Target, a DUF3173 family protein from Lactobacillus: MKKEFVDYNDLRKLGFGENQARRIIRITKQTLVKAGYGFYNGRRVGLVPYTAVCKILALPDKEGDRNANN

Starting nanobody (VHH): QVQLVESGGGLVQAGGSLRLSCAASGFIENLLNAHWYRQAPGKEREWVAAISLVIPFTHYADSVKGRFTISRDNAKNTVYLQMNSLKPEDTAVYYCNVLSLGPYLSFEDYWGQGTQVTVSS

In silico complex, binder last:
């Protein structure tokens, strides 16, 4: 099953540096709060939707696309 | 609603340069990324470059890597494509695409009308 939510450690495993991974999580949470998702304003929320991260990074968001759509 | 207006296209000799602009207006508060695409006559639309509008990340198609640079001016809500070392095969209509985030993770694409780039030998 593909992972639908990611945290700091998941981003580190993808090759992002410590400061990059922290910034990505923080910015994704801030973006979602701005768009109406107040849940992400919590200090202890460390998981964010992978789809939102990929869209923010301008990257493909589906790991399984290689298997399912090609 | 987001409106996109591309500009900066034109006729240029091979080896020359152009800078395309994509100015965004309307409800621009939740824009996530922008892309440039191009379409030559009789061909399918081809992806060229992408930029995050939230953090400093950029990506390029292999055919333009090293020659084209995508950038953003946050104050002007404008995305640029600097095209250097232009080749006749770069001739196409260039389209700007922007993605916005709506409620409940709804993602909405917006497209400009395109700007023509013609590179002569």
């Amino acid at each position: 099953m593909k992972k639908e939510f990611v945290d700091y450690n998941d981003l580190r495993k993808l090759g992002f540096g410590e400061n990059q991974a922290r910034r990505i999580i923080r910015i994704t949470k801030q973006t979602l709060v701005k768009a109406g998702y107040g849940f992400y304003n919590g200090r202890r929320v460390g998981l964010v939707p992978y789809t939102a991260v990929c869209k923010i990074l301008a990257l493909p968001d589906k790991e399984g696309d290689r298997n399912a759509n090609n | 609603q987001v409106q996109l207006v591309e500009s900066g296209g034109g006729l240029v000799q091979a080896g020359g340069s152009l800078r395309l602009s994509c100015a965004a207006s309307g409800f621009i508060e939740n824009l996530l990324n922008a892309h440039w695409y191009r379409q030559a006559p009789g061909k399918e639309r081809e992806w060229v470059a992408a930029i995050s509008l939230v953090i400093p990340f950029t990506h390029y198609a292999d055919s333009v890597k090293g020659r084209f640079t995508i950038s953003r001016d946050n104050a002007k809500n404008t995305v640029y494509l600097q095209m250097n070392s232009l080749k006749p095969e770069d001739t196409a209509v260039y389209y700007c695409n922007v993605l916005s985030l709506g409620p409940y993770l709804s993602f909405e694409d917006y497209w400009g009308q395109g700007t023509q780039v013609t590179v002569s030998s």

The site centres on target residues Lys55 to Leu59, where a helix ends in a loop. Binder Asn33 (CDR1), Ser52 and His59 (both CDR2) hydrogen-bond to the backbone of target Lys55, Ile56 and Leu57, respectively. Binder Val54, Ile55 and Phe57 cover a hydrophobic patch formed by target Phe16, Ile27, Ile56 and Leu57, while binder Leu32, Leu99 and Phe107 lie against target Lys55.

Numbering is sequential along each chain and follows no antibody scheme. All structures and binding effects come from computation rather than experiment. Each variant is built on and compared with the template, the best design so far, and substitutions always refer to the binder.

Asn33Asp/Ile55Phe/Tyr104Ile/Leu105Phe is predicted to be highly damaging. No reliable binding mode emerges, so the new contacts are unknown. Binder Asn33 bonds to the target Lys55 backbone, and aspartate lacks its side-chain hydrogen-bond donor. This is a plausible cause, although the four effects cannot be separated.

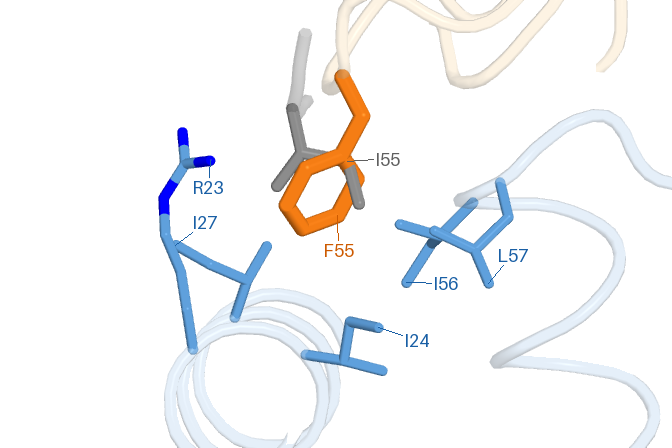
Ile55Phe near target Ile27, Ile56 and Leu57, with the old side chain gray, the new one orange and target residues blue. In every panel, a dashed line is a polar contact in that particular model; the description keeps to bonds found in a majority of the models.

Predicted binding is sharply reduced by Leu32Asp/Leu101Phe/Tyr104Asn, and the nanobody cannot be placed with confidence. Aspartate removes the nonpolar surface that binder Leu32 offers target Lys55, while phenylalanine may fit poorly where binder Leu101 meets target Ala35.

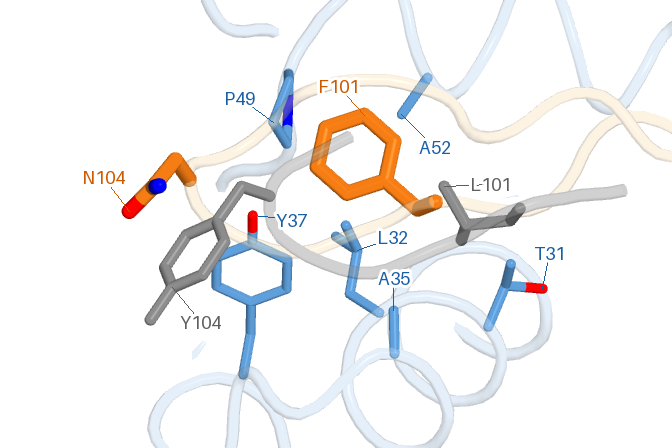
Leu101Phe/Tyr104Asn with target Thr31, Leu32, Ala35 and Tyr37.

Val54Leu is predicted to be advantageous and gives the new template. Like valine, leucine contacts target Ile27 and Ile56, but its longer side chain probably fills this hydrophobic patch better. Elsewhere, binder Ile55 gains contact with target Ile24, and binder Leu105 with target Leu32.

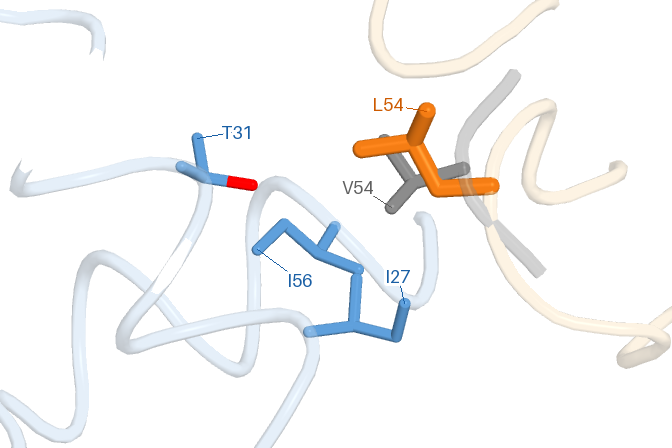
Val54Leu beside target Ile27, Thr31 and Ile56.

With Phe57Ile/Pro103Tyr/Ser106Pro/Asp109Lys, predicted binding is improved, and all four substitutions are carried forward. Binder Phe57 rests on target Phe16, Leu57 and Leu59, whereas isoleucine only grazes the first two. The nanobody shifts, and its Pro106, Leu32 and Leu101 pick up target Tyr37, Thr31 and Lys34, respectively. Binder positions 103 and 109 make no stable contact before or after, and no single substitution can be credited.

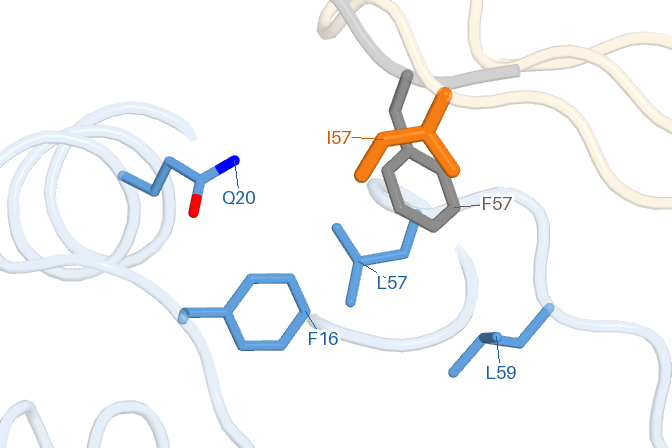
Phe57Ile with target Phe16, Gln20, Leu57 and Leu59.

Asn33Glu/Ala50Tyr/Leu101Tyr/Pro106Tyr greatly reduces predicted binding and leaves the complex poorly defined. Glutamate cannot donate a hydrogen bond to the target Lys55 backbone as asparagine can. The three tyrosines replace smaller residues touching target Ala58, Lys34 and Tyr37, so crowding may also contribute.

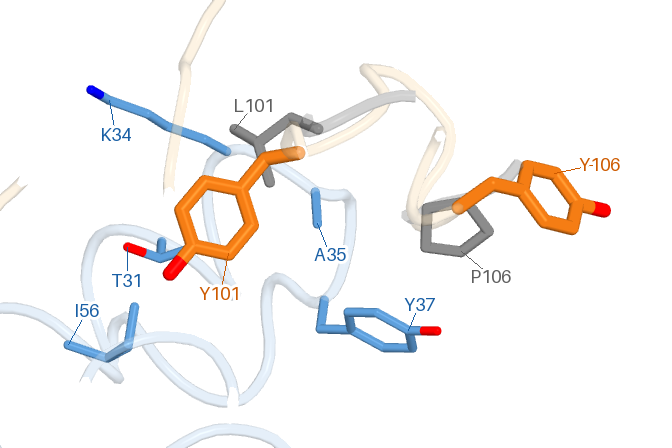
Leu101Tyr/Pro106Tyr overlaid on the template's pose, near target Lys34, Ala35 and Tyr37.

Ile55Phe/Thr58Ala/Ser100Thr improves predicted binding and becomes the template. Binder Ile55 contacts target Ile24, Ile27 and Ile56; after a shift in pose, phenylalanine spans target Gln20, Arg23, Ile24 and Leu57. A broad ring suits the aliphatic parts of these helical side chains. Binder positions 58 and 100 have no persistent contacts, making Phe55 the likeliest contributor, though it is not tested alone.

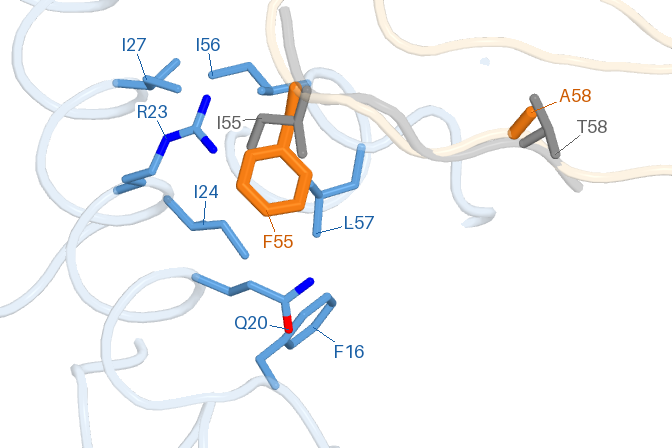
Ile55Phe/Thr58Ala with target Gln20, Arg23, Ile24 and Leu57.

Glu29Asp/Leu31Pro/Leu99Gly is predicted to be advantageous and is retained in the template. None of the new residues holds a target contact, and glycine gives up leucine's packing against target Lys55. However, binder Asn30 gains a hydrogen bond to the target Thr31 backbone, and binder Leu32 settles against target Thr31 and Lys55. The benefit may therefore be indirect, through better seating of CDR1.

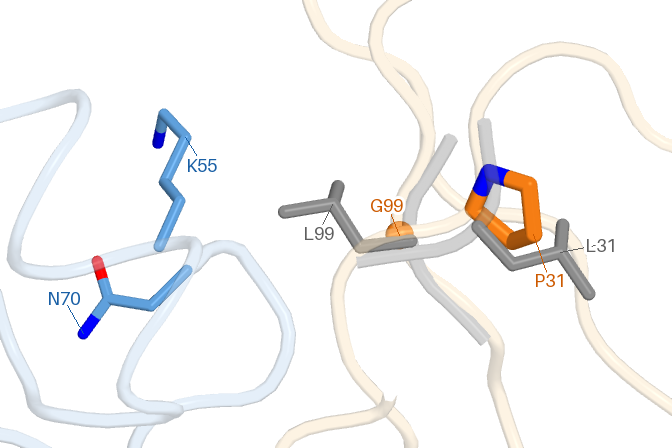
Leu99Gly/Leu31Pro with target Lys55 and Asn70.

Phe55Ile/Pro56Asp/Tyr103Pro/Lys109Asp is predicted to be severely damaging. The pose moves, and binder Ile55 reaches only target Ile24 and Ile27, while binder Pro103 loses tyrosine's contact with target Gly36. In the current template, binder Lys109 hydrogen-bonds to the backbone of target Ala68 and Asn70 in the C-terminal tail. Aspartate makes no such contact, consistent with its inability to donate to backbone oxygens.

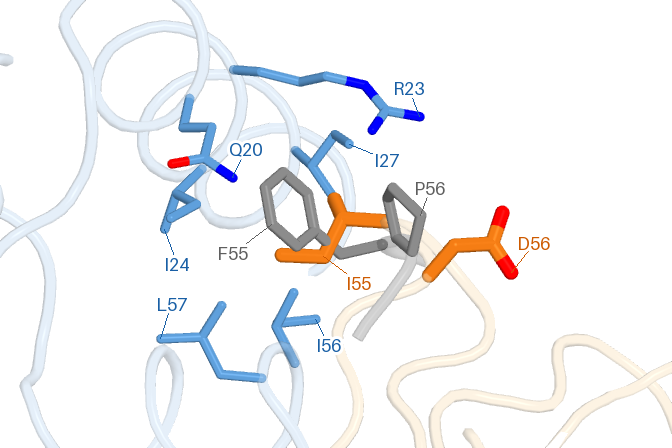
Phe55Ile/Pro56Asp near target Gln20, Arg23, Ile24 and Ile27.

For Ser52Glu/Ile57Leu/Tyr104Trp/Phe107Ser, predicted binding is much reduced, with no dependable placement of the nanobody. Binder Ser52 bonds to the target Ile56 backbone and sits against target Leu57, where a long, charged glutamate probably lacks room. Serine at binder position 107 also removes the ring that lies on target Lys55.

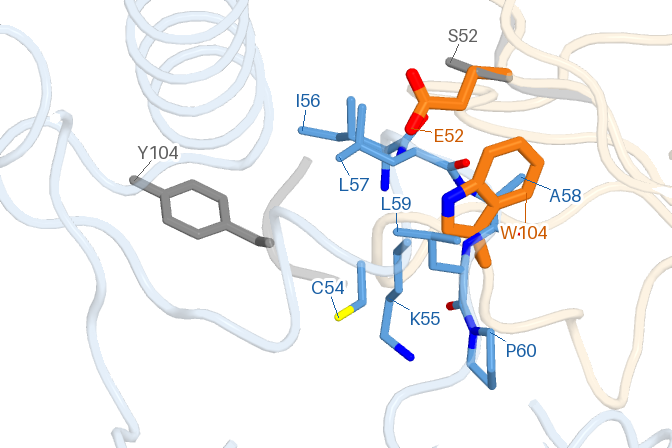
Tyr104Trp/Ser52Glu overlaid on the template's pose, with target Cys54 to Pro60.

Asn30Ser/Gly102Ile/Phe107Lys strongly reduces predicted binding. Binder Ser30 hydrogen-bonds to target Lys34 instead of the Thr31 backbone, and neither Ile102 nor Lys107 of the binder engages the target. Replacing a ring beside target Lys55 with a like charge may be repulsive. The nanobody also shifts, separating its Leu54 from target Ile27 and its Ile57 from target Leu57.

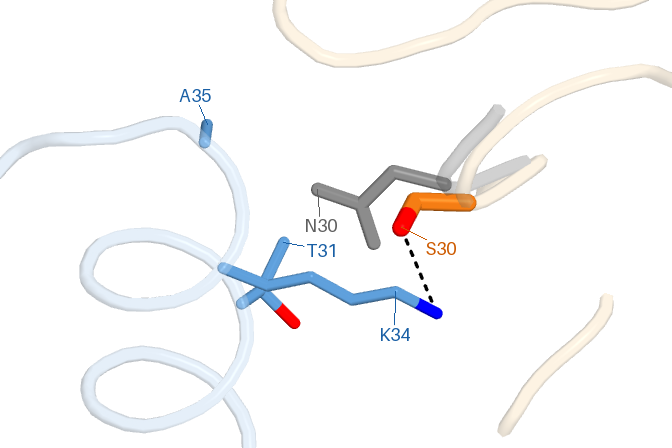
Asn30Ser beside target Thr31, Lys34 and Ala35.

Tyr103Pro/Phe107Tyr/Lys109Asp is predicted to be damaging. Binder Tyr107 preserves the aromatic contact with target Lys55, but binder Pro103 leaves target Gly36 and only brushes Lys34 and Ala35. Binder Asp109 releases the target's tail. These losses seem likelier causes than the added hydroxyl.

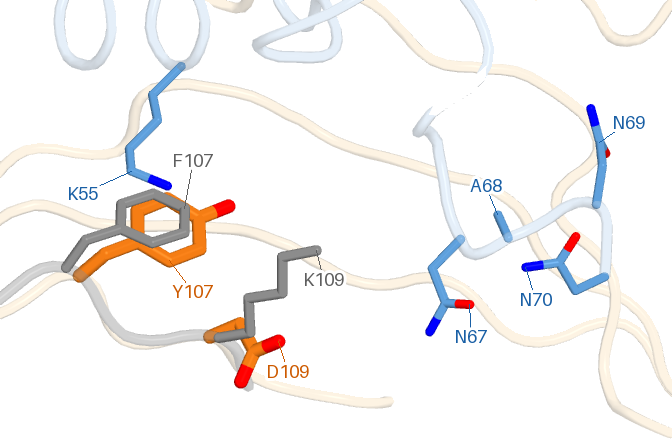
Lys109Asp/Phe107Tyr with target Lys55 and Asn67 to Asn70.

Predicted binding falls steeply with Ser52Gln/Tyr103Trp/Phe107Arg, and the bound arrangement is uncertain. Glutamine is neutral but much longer than serine, so it may not fit against the target Ile56 backbone. Arginine could add repulsion from target Lys55, and the effect of tryptophan near target Gly36 is unresolved.

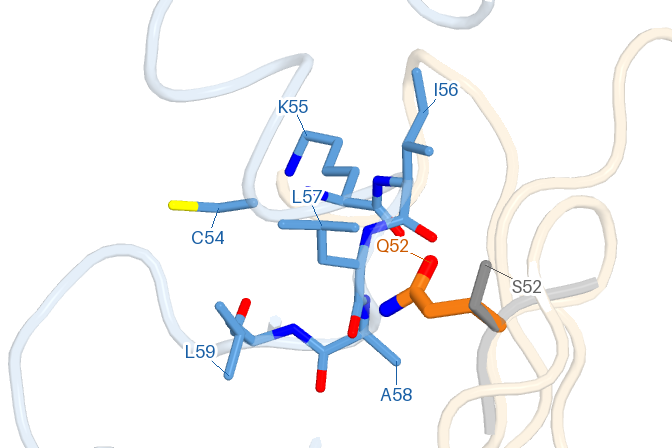
Ser52Gln overlaid on the template's pose, with target Cys54 to Leu59.

Leu54Lys/Ile57Val/Phe107Gly is predicted to be strongly damaging. Binder Lys54 still touches target Ile27 but loses target Ile56, and it brings a charge to a hydrophobic patch. Binder Val57 keeps its contact with target Leu57, whereas binder Gly107 has no side chain to offer target Lys55. The lysine and glycine are thus the more probable liabilities.

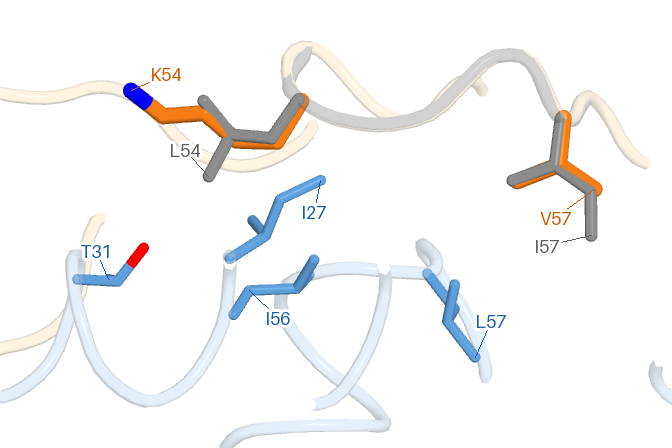
Leu54Lys/Ile57Val with target Ile27, Thr31, Ile56 and Leu57.

In the Leu32Tyr/Phe55Tyr/Gly102Phe variant, predicted binding is greatly reduced. Binder Tyr32 keeps target Lys55 and Ile56 but loses Thr31. Binder Tyr55 retains phenylalanine's partners and adds a hydrogen bond to target Gln20, while binder Phe102, like glycine, only skims target Ala35. These modest contact changes do not explain so large a loss.

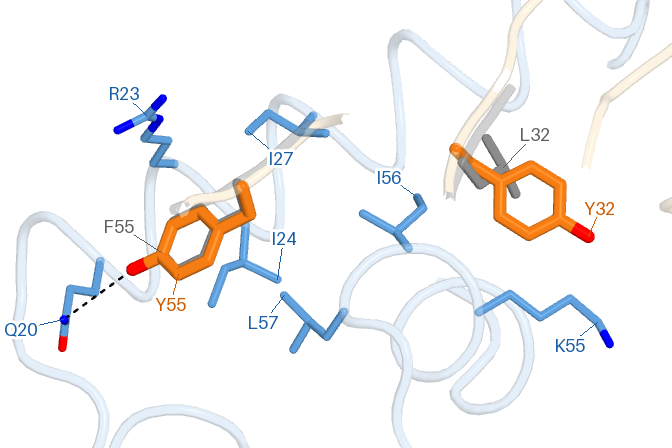
Phe55Tyr/Leu32Tyr with target Gln20, Arg23, Ile24, Lys55 and Ile56.

Ser52Leu/Pro56Glu/Lys109Gln is predicted to be very damaging and yields no trustworthy complex. Leucine adds bulk and removes the hydroxyl that bonds to the target Ile56 backbone. Glutamine removes a positive charge beside the target's C terminus. Binder Pro56 scarcely reaches target Arg23, but replacing it could loosen CDR2.

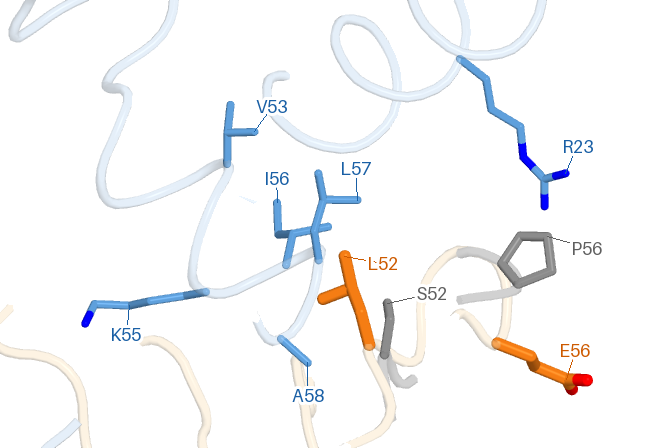
Ser52Leu/Pro56Glu overlaid on the template's pose, near target Arg23, Ile56 and Leu57.

Ser52Ile/Leu54Thr/Phe55Tyr sharply reduces predicted binding, leaving the nanobody's position unresolved. Branched isoleucine cannot reproduce serine's hydrogen bond, and threonine offers target Ile27 and Ile56 less nonpolar surface than leucine. Variants with charged, polar or hydrophobic replacements for binder Ser52 share this result, which suggests a need for a small residue there.

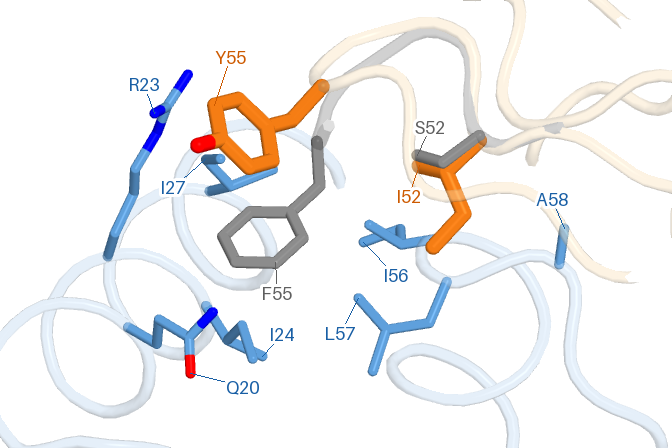
Phe55Tyr/Ser52Ile overlaid on the template's pose, with target Gln20, Ile24, Ile56 and Leu57.

Leu32Trp alone is predicted to be severely damaging, with no convincing binding mode. In the template, binder Leu32 sits among target Thr31, Lys55 and Ile56. Tryptophan is also hydrophobic, so the likely problem is that its large, rigid ring does not fit between them.

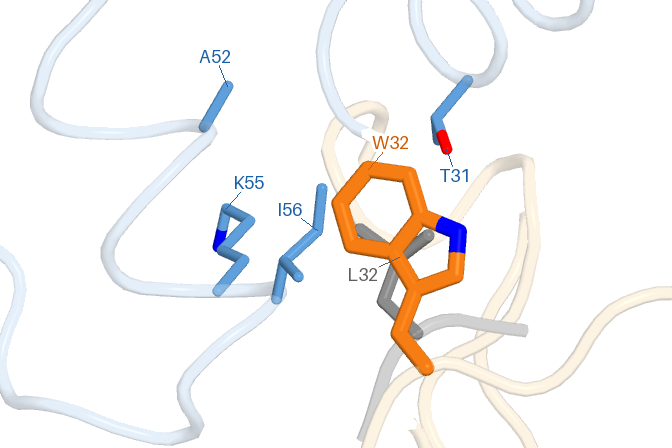
Leu32Trp with target Thr31, Ala52, Lys55 and Ile56.

With Pro56Asp/Ile57Ser/Lys109Asp, predicted binding is strongly reduced. Binder Ser57 retains little of isoleucine's packing against target Leu57, and neither aspartate holds a contact, so lysine's bonds to the target's tail disappear. Binder Asn30 and Leu32 also lose their hold on target Thr31. The effect probably reflects weakening in several parts of the interface.

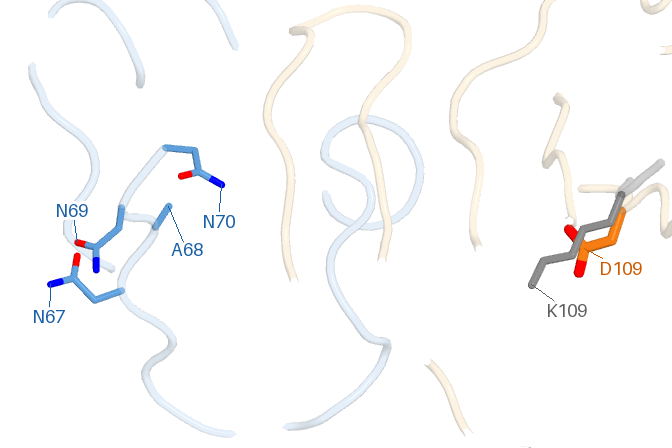
Lys109Asp beside target Asn67, Ala68, Asn69 and Asn70.

The best design overall carries Glu29Asp/Leu31Pro/Val54Leu/Ile55Phe/Phe57Ile/Thr58Ala/Leu99Gly/Ser100Thr/Pro103Tyr/Ser106Pro/Asp109Lys. Its predicted binding is greatly improved over the starting nanobody, and its interface is modelled with confidence.

Its sequence is: QVQLVESGGGLVQAGGSLRLSCAASGFIDNPLNAHWYRQAPGKEREWVAAISLLFPIAHYADSVKGRFTISRDNAKNTVYLQMNSLKPEDTAVYYCNVGTLGYYLPFEKYWGQGTQVTVSS

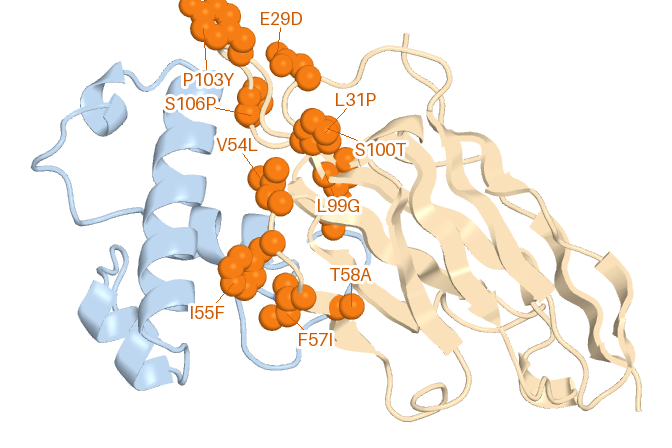
The final complex, with the target pale blue, the binder pale orange and side chains that differ from the start as orange spheres.

The predictions favor a binder that hydrogen-bonds to the backbone of target Lys55 to Leu57 through its Asn33, Ser52 and His59, and surrounds these bonds with well-fitted nonpolar side chains. Leucine suits binder position 32, among target Thr31, Lys55 and Ile56, and position 54, against target Ile27 and Ile56. Only these two positions are tested by single substitutions; the other preferences are inferred from combined variants and contacts. They include binder Phe55 across target Gln20, Arg23 and Ile24, a hydrophobic residue at binder position 57, and an aromatic ring at binder position 107 against target Lys55.

At the edges, the predictions favor binder Asn30 on target Thr31, binder Tyr103 on target Gly36, and binder Lys109 on the target's C-terminal tail, which also meets the binder's framework residues Tyr37, Trp47 and Trp111. Within the binder, they argue against larger residues at 32 and 52, acidic residues at 33 and 109, charged or polar residues at 54, and small or positively charged residues at 107.